# Editing a nanobody against a nuclear pore complex subunit

The surface this nanobody covered was mostly helical. The target, a Microscillaceae protein listed as a nuclear pore complex subunit, offered greasy side chains such as Met73, Tyr74, Leu76 and Leu112 beside polar Ser77 and charged Lys80, Lys81, Lys84 and Asp111. The structures and binding effects described here all came from computation, with nothing measured at the bench.

Target sequence: MLDNIRIKATAKTPEVSFNYDKGELEIIGRSIPENSYQFYEQLLSWLDTYATAPKDKTTVVFKLEYFNTSSSMYILSILKKIEKIYNAGYATQVKWFYESEDEDMLQTGEDLRQVVKMPVEMIEIDENA

Starting nanobody: QVQLQESGGGSVQAGGSLRLSCVASGSTGILFEMDWYRQAPGKQRELVAGIDIFRYADYGDFVKGRFTISRDNAKNTVYLQMDSLKPEDTAVYYCAALWVTAHLRGYRYWGHGTQVTVSS

Predicted starting complex, target first:
């Protein structure tokens, strides 16, 4: 049995919602954890189990205001585990959110398209344009 | 100037073992992933095994437990232990590495390859 993950956001860590039944995985907020391994290891472990029996379609949402270098490596590791599911023939989609004036976050999403094989959809957040 | 140096290739009889090594040198970004690919004459290059900085490993389906990938992060070195070798494993084996920046811009580099020949 694979339990869903629900982690409440803090000032230093994002909100996480990994929903097995819907194939919906979300990471939202800021990621500057003091112990990146402690925060992210549970997510990577969950994905290893999920990958043994994934849903026909998996949607992954990154809506990150900011992340530090250690978080970026775990984010990529998450994406590589999703890529394995994609390579196995299951539908996958990554939604990469960025604020209209955040050129760095936009560029990061564009660079991720060069690093992973599954589709990465760029989604602009324009709340105060 | 990232350089990848493979070693450990050679000729072996079926059922034998070989251990490949690849040392990455150069100092750009974070060495996220190291992989082994192989290419036999007339075939497309295919993934043999990959391992990331956290030591999560992945294997091509044809490996079937015969090969083991490992890495030494302190030495920027990846190893491929190949056991129970078959003639169909004969190929040029390439080391590949993925470096990334903190903003996840990726740079992939390839070694020159090392020949593995398995005779029946």

Numbering runs sequentially along each chain, without an antibody scheme. Edited residues belong to the nanobody, and the partners they touch belong to the target. Each variant was compared with the parent sequence, the best design up to that point.

## Ile30Leu, Leu98Arg, Ala102Ser and His103Ile

The first variant had leucine in place of Ile30, which rested on the target's Met73, and arginine in place of Leu98, which grazed Lys80 and Val115. Serine replaced Ala102 and isoleucine replaced His103, residues whose backbones hydrogen-bonded to Ser72 and Thr108, respectively.

By the model, it was far less likely to bind. No reliable pose emerged, leaving the cause unclear.

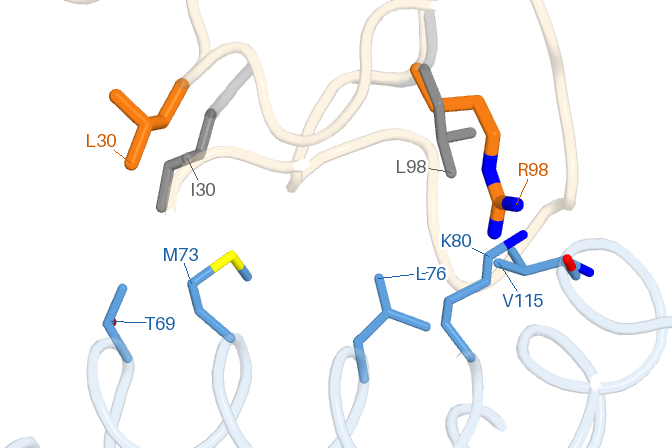
Leu30 and Arg98 laid onto the parent's pose near Met73, Lys80 and Val115, with old side chains gray, new ones orange and target residues blue. These views use one predicted model apiece and draw its polar contacts as dashes; only those that persist from model to model count as bonds in the text.

## Asp52Glu

Glutamate went in place of Asp52, a CDR2 residue hydrogen-bonded to the target's Ser77.

Predicted binding was greatly improved, and this became the parent sequence. Glu52 bonded to the same serine, so the contacts alone did not explain the gain. Its extra methylene may have let the carboxylate reach more comfortably.

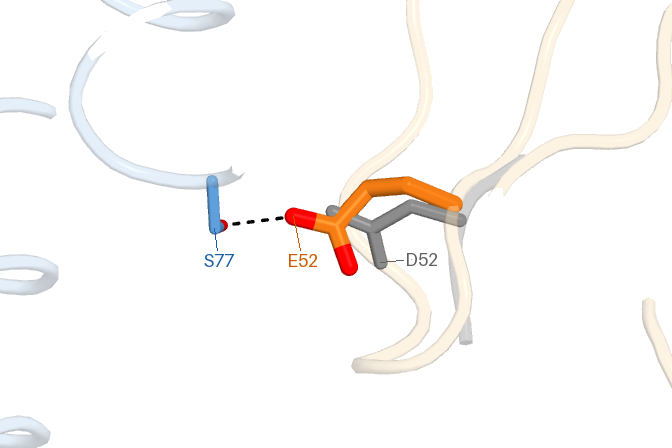
Glutamate in place of Asp52, with the target's Ser77.

## Phe54His

Histidine in place of Phe54 changed a CDR2 ring that lay against Met73, Tyr74 and Ser77.

Predicted binding was essentially unchanged, and phenylalanine stayed. His54 still met Met73 and Tyr74 and hydrogen-bonded to Ser77, perhaps trading some hydrophobic burial for a polar bond.

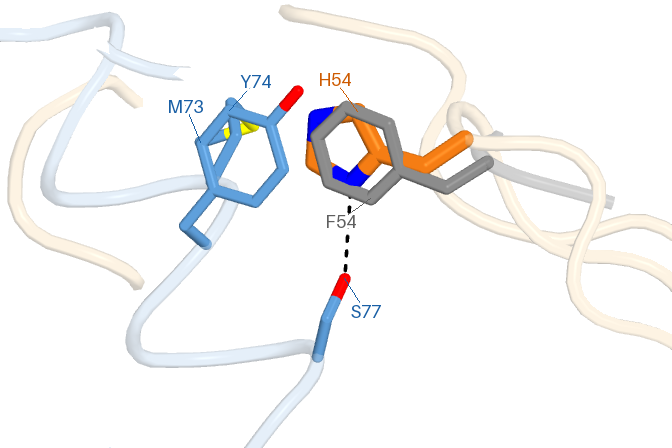
Histidine in place of Phe54, beside Met73, Tyr74 and Ser77.

## Glu52Asp, Ala57Pro, Ala102Gly and His103Asn

Here aspartate returned in place of Glu52, Ser77's partner, and proline replaced Ala57, which brushed Lys84. Glycine replaced Ala102, which contacted Thr69 and Ser72, and asparagine replaced His103, by then only skimming Thr108 and Asp111.

The combination was computed to be strongly unfavorable and gave no dependable pose. Undoing the glutamate plausibly contributed, though proline and glycine can also upset loop shape.

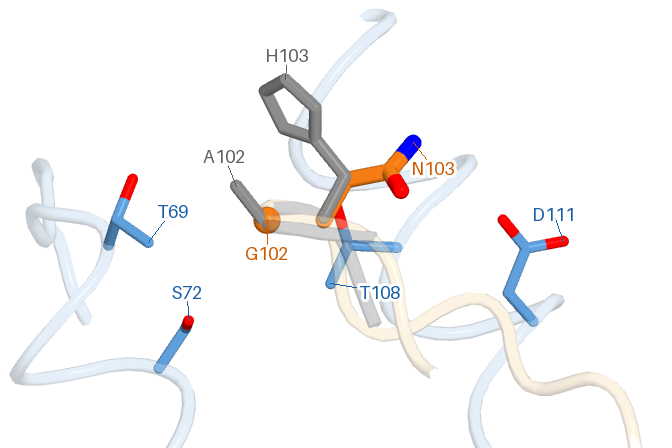
Gly102 and Asn103, with the target's Thr69, Ser72, Thr108 and Asp111.

## Ala57Met, Asp58Glu, Leu98Phe and Arg105Val

Two peripheral residues grew, with methionine in place of Ala57 and phenylalanine in place of Leu98. Glutamate replaced Asp58, salt-bridged to the target's Lys84, and valine replaced Arg105, salt-bridged to Asp111.

These edits were expected to hurt badly. The model could not place the nanobody with confidence, and no single edit could be blamed.

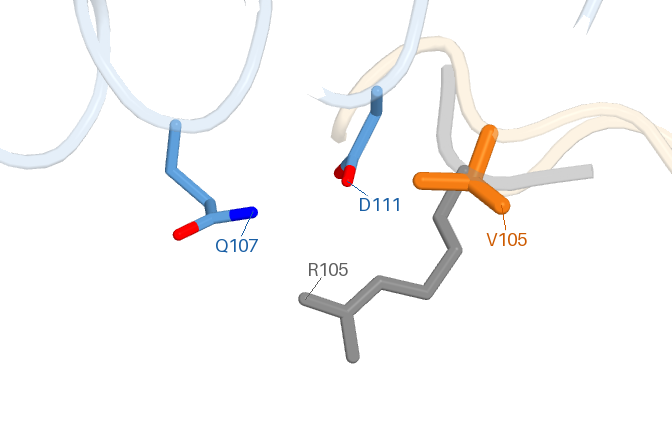
Valine in place of Arg105, near Gln107 and Asp111.

## Ile30Phe, Phe32Ser, Phe54Leu and Tyr56Arg

This variant carried phenylalanine in place of Ile30, serine in place of Phe32 and leucine in place of Phe54, all at positions touching the target's Met73. Arginine replaced Tyr56, which lay on Leu44, Asp48 and Lys81.

The predicted effect was sharply negative, with no trustworthy pose. Losing three aromatic rings together may have removed too much packing.

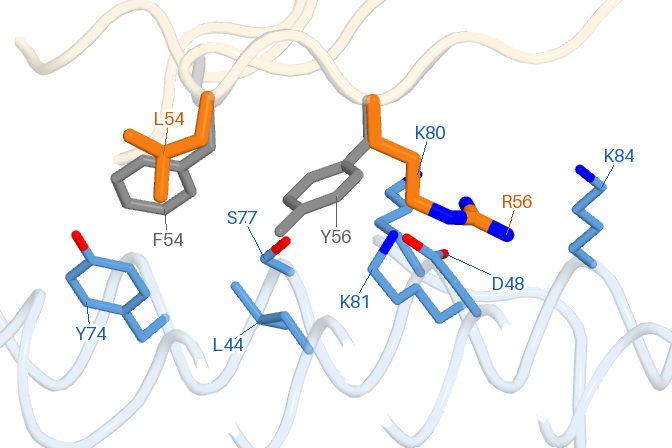
Leu54 and Arg56 laid onto the parent's pose, near Leu44, Asp48, Tyr74, Ser77 and Lys81.

## Phe54His, Trp99Tyr, His103Asn and Arg105Lys

Histidine again went in place of Phe54, against Met73, Tyr74 and Ser77. In CDR3, tyrosine replaced Trp99, which had no lasting contact, asparagine replaced the lightly touching His103, and lysine replaced Arg105, Asp111's salt-bridge partner.

The model rated this variant more likely to bind, and all four edits entered the parent sequence. His54 hydrogen-bonded to Ser77, as did the backbone of Asn103 to Thr108. Lys105 leaned on Asp111 without a salt bridge, and Tyr99 made no steady contact. Since histidine alone had been neutral, the gain probably involved the other edits.

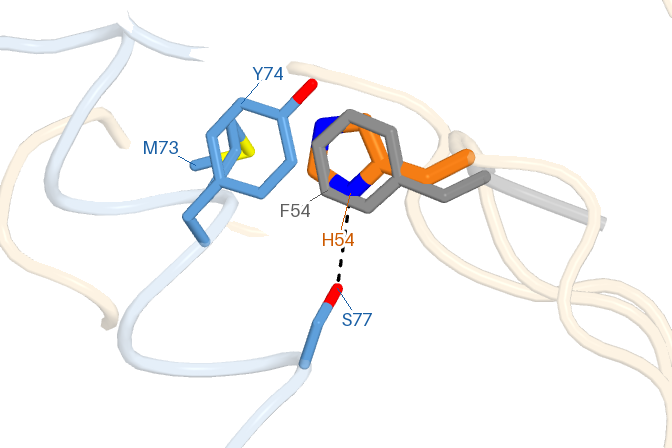
Histidine in place of Phe54, with the target's Met73, Tyr74 and Ser77.

## Phe32Ile

Next came isoleucine in place of Phe32, whose CDR1 ring spanned the target's Met73, Leu76, Ser77 and Lys80.

Predicted binding was heavily reduced. Ile32 only grazed Leu76 and Lys80, and the nanobody shifted, losing the Glu52 bond to Ser77 and the packing of Ile30 and His54 on Met73. New salt bridges to the target's Lys117 did not compensate. The broad ring apparently anchored the pose in a way a branched side chain could not.

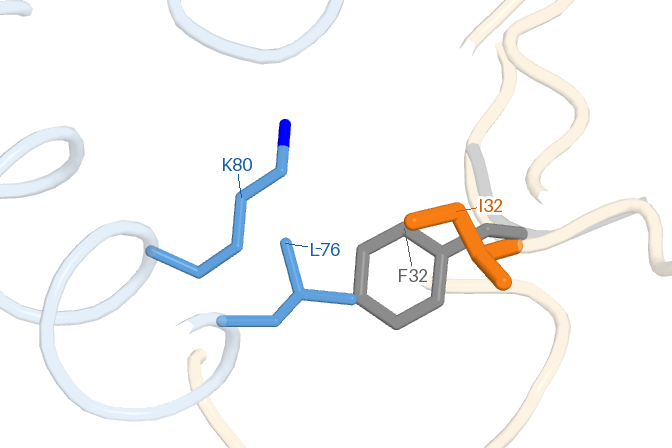
Isoleucine in place of Phe32 near Leu76 and Lys80, with the old binder laid onto the new pose.

## Phe32Leu, Glu33Asp, Leu98Met and Gly106Leu

Leucine in place of Phe32, on that same patch, came with aspartate in place of Glu33, which salt-bridged to Lys80. Methionine replaced Leu98 and leucine replaced Gly106, both at the fringe of the target's Val115.

The set was computed to be highly unfavorable, and no convincing pose appeared. Losing the Phe32 ring was a likely contributor.

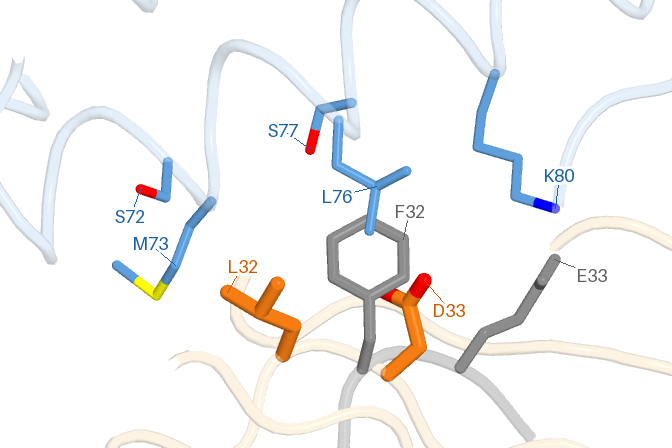
Leu32 and Asp33, with the target's Met73, Leu76, Ser77 and Lys80.

## Ile30Thr, Phe32Tyr, Asn103Pro and Lys105Ser

Threonine went in place of Ile30 and tyrosine in place of Phe32, both neighbors of Met73. Proline replaced Asn103, backbone-bonded to Thr108, and serine replaced Lys105, which rested on Asp111.

The variant was much less likely to bind, by the model. In a shifted pose, Pro103 met Ser72, Met73 and Leu76, and Ser105 hydrogen-bonded to Asp111. However, Thr30 lost contact, Tyr32 hardly reached the target, and Glu52 left Ser77. The resemblance to the Ile32 variant suggested that even an added hydroxyl might disturb position 32, though it was not tested alone.

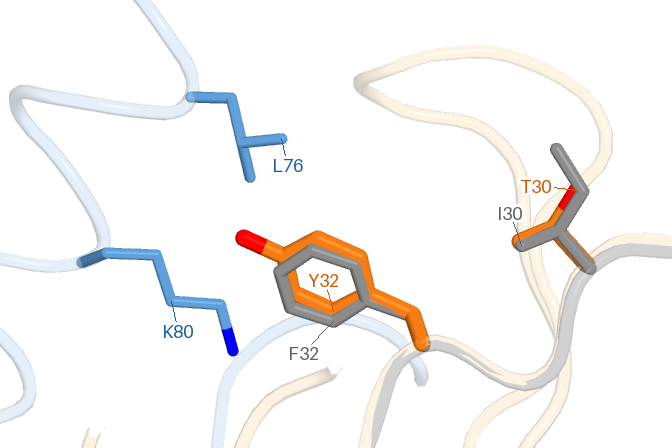
Tyr32 and Thr30 with the target's Leu76 and Lys80, the old binder laid onto the new pose.

## Lys105Arg

Arginine was restored in place of Lys105, which lay against the target's Asp111.

The predicted effect was negligible, so lysine remained. The salt bridge returned, but such pairs can gain little when they compete with water.

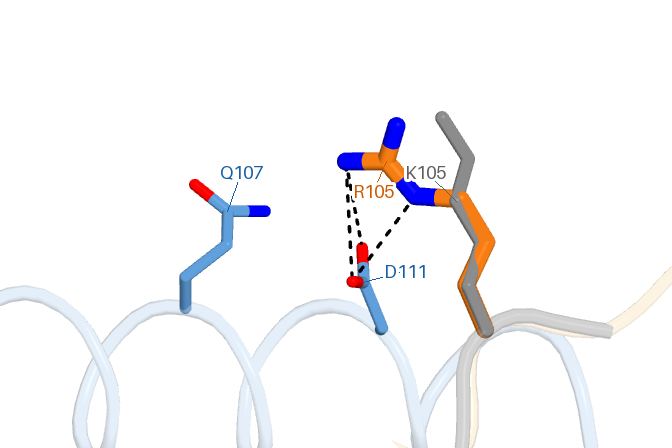
Arginine in place of Lys105, beside Gln107 and Asp111.

## Leu104Phe

Phenylalanine in place of Leu104 enlarged a CDR3 side chain nestled among the target's Ser72, Leu76, Thr108 and Leu112.

The model expected neither help nor harm, and leucine stayed. The ring also reached Phe67, Ile75, Trp96 and Asp111, but Asn103 lost its bond to Thr108 and Lys105 left Asp111. Those losses may have offset the extra packing.

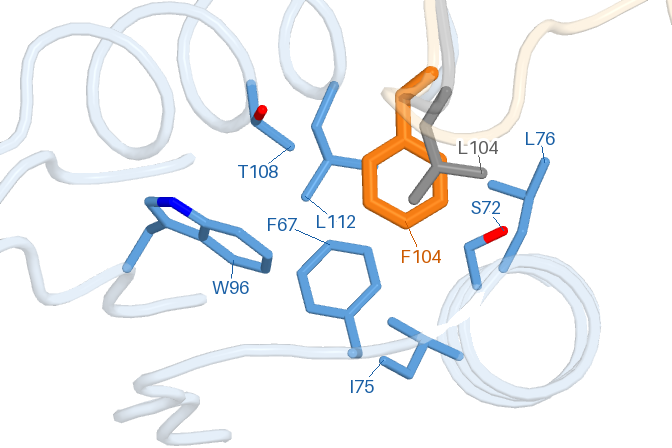
Phenylalanine in place of Leu104, among Phe67, Ile75, Leu76, Trp96 and Leu112.

## Arg108Val

Valine went in place of the nanobody's Arg108, which hydrogen-bonded to the backbone of Val115 while sitting near the like-charged Lys80.

Predicted binding stayed about level, and the edit was not kept. Val108 had no steady contact, so shedding the repulsion perhaps balanced losing the bond.

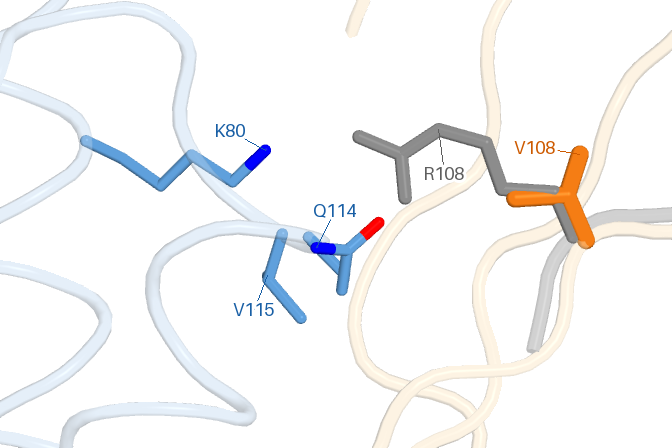
Valine in place of Arg108, near Lys80, Gln114 and Val115.

## Tyr56Ala

Alanine in place of Tyr56 removed a CDR2 ring that lay on the target's Leu44 and Lys81.

This edit was expected to hurt greatly. Ala56 scarcely reached Lys81, suggesting that covering the leucine and the lysine's hydrocarbon stem required a large side chain.

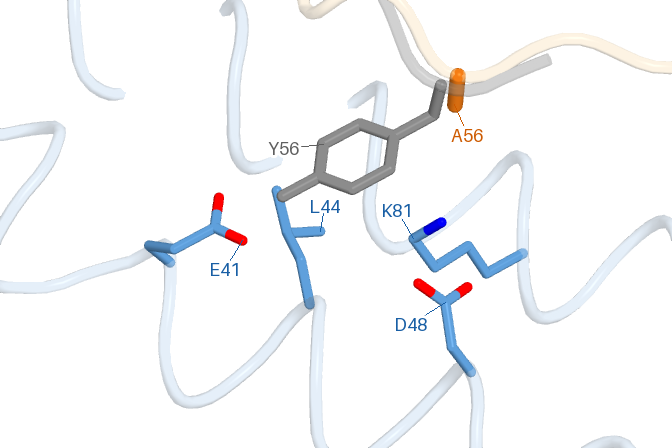
Alanine in place of Tyr56, with Glu41, Leu44, Asp48 and Lys81.

## Phe32Tyr, Leu98Gly, Thr101Pro and Asn103Pro

Tyrosine in place of Phe32, on the Met73 patch, was joined by glycine in place of Leu98, which skirted Lys80 and Val115. Prolines replaced Thr101, lightly touching Met73, and Asn103, bonded to Thr108.

Predicted binding was severely reduced, and the pose was uncertain. Either the altered ring or a reshaped CDR3 backbone could have been responsible.

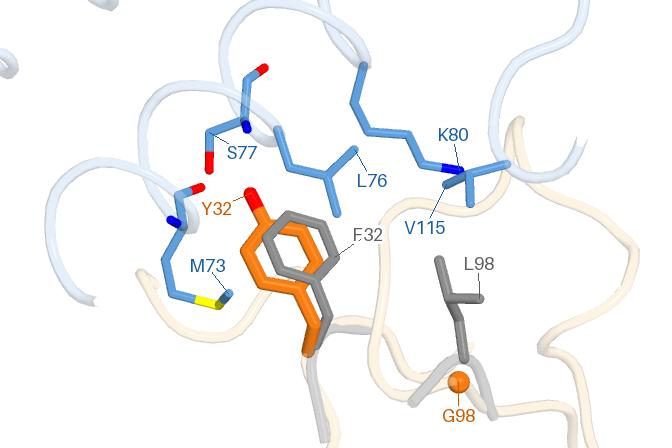
Tyr32 and Gly98 laid onto the parent's pose, near Met73, Leu76, Lys80 and Val115.

## His54Leu, Leu104Val, Gly106Phe and Arg108Asn

Leucine went in place of His54, which contacted Met73, Tyr74 and Ser77, and valine in place of Leu104, which sat against Leu76 and Leu112. Phenylalanine replaced Gly106 and asparagine replaced Arg108, both near Val115.

The predicted effect was strongly negative. Phe106 covered Leu76, Asp111, Leu112 and Val115, but Val104 lost both leucines, Leu54 retained only Tyr74, and Asn108 made no lasting contact. The nanobody's unedited Val100 also left Met73 and Leu76. The new ring seemingly could not repay the lost central packing.

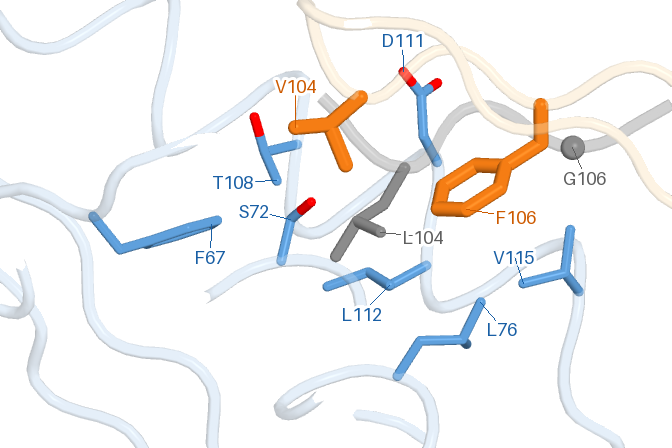
Val104 and Phe106, with Phe67, Ser72, Leu76, Leu112 and Val115.

## What this target wants from a binder

The best design combined Glu52, His54, Tyr99, Asn103 and Lys105. Its interface was modelled with confidence, and it was far more likely to bind than the starting nanobody, by the model.

Final nanobody: QVQLQESGGGSVQAGGSLRLSCVASGSTGILFEMDWYRQAPGKQRELVAGIEIHRYADYGDFVKGRFTISRDNAKNTVYLQMDSLKPEDTAVYYCAALYVTANLKGYRYWGHGTQVTVSS

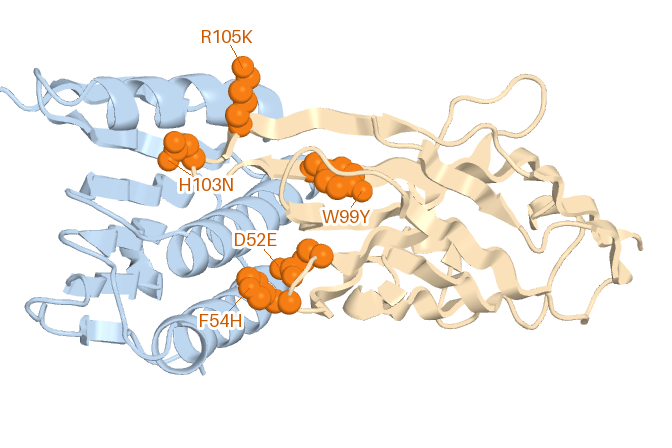
The final complex, with the target pale blue, the nanobody pale orange and side chains differing from the start as orange spheres.

The predictions favored phenylalanine at binder position 32 over the target's Met73 and Leu76, glutamate at 52 reaching Ser77, and tyrosine at 56 across Leu44 and Lys81. Single edits supported each of these. Binder residues Ile30 and Val100 added packing, while Glu33 and Asp58 paired with the target's Lys80 and Lys84, though none was tested alone.

Other binder positions allowed a choice: phenylalanine or histidine at 54, leucine or phenylalanine at 104, lysine or arginine at 105, and arginine or valine at 108. The predictions argued against giving up the rings at 32 and 56 and, less conclusively, against variants with new prolines or glycines in the loops. They favored keeping the packing around the target's Met73 and Leu76 over adding salt bridges at the edge.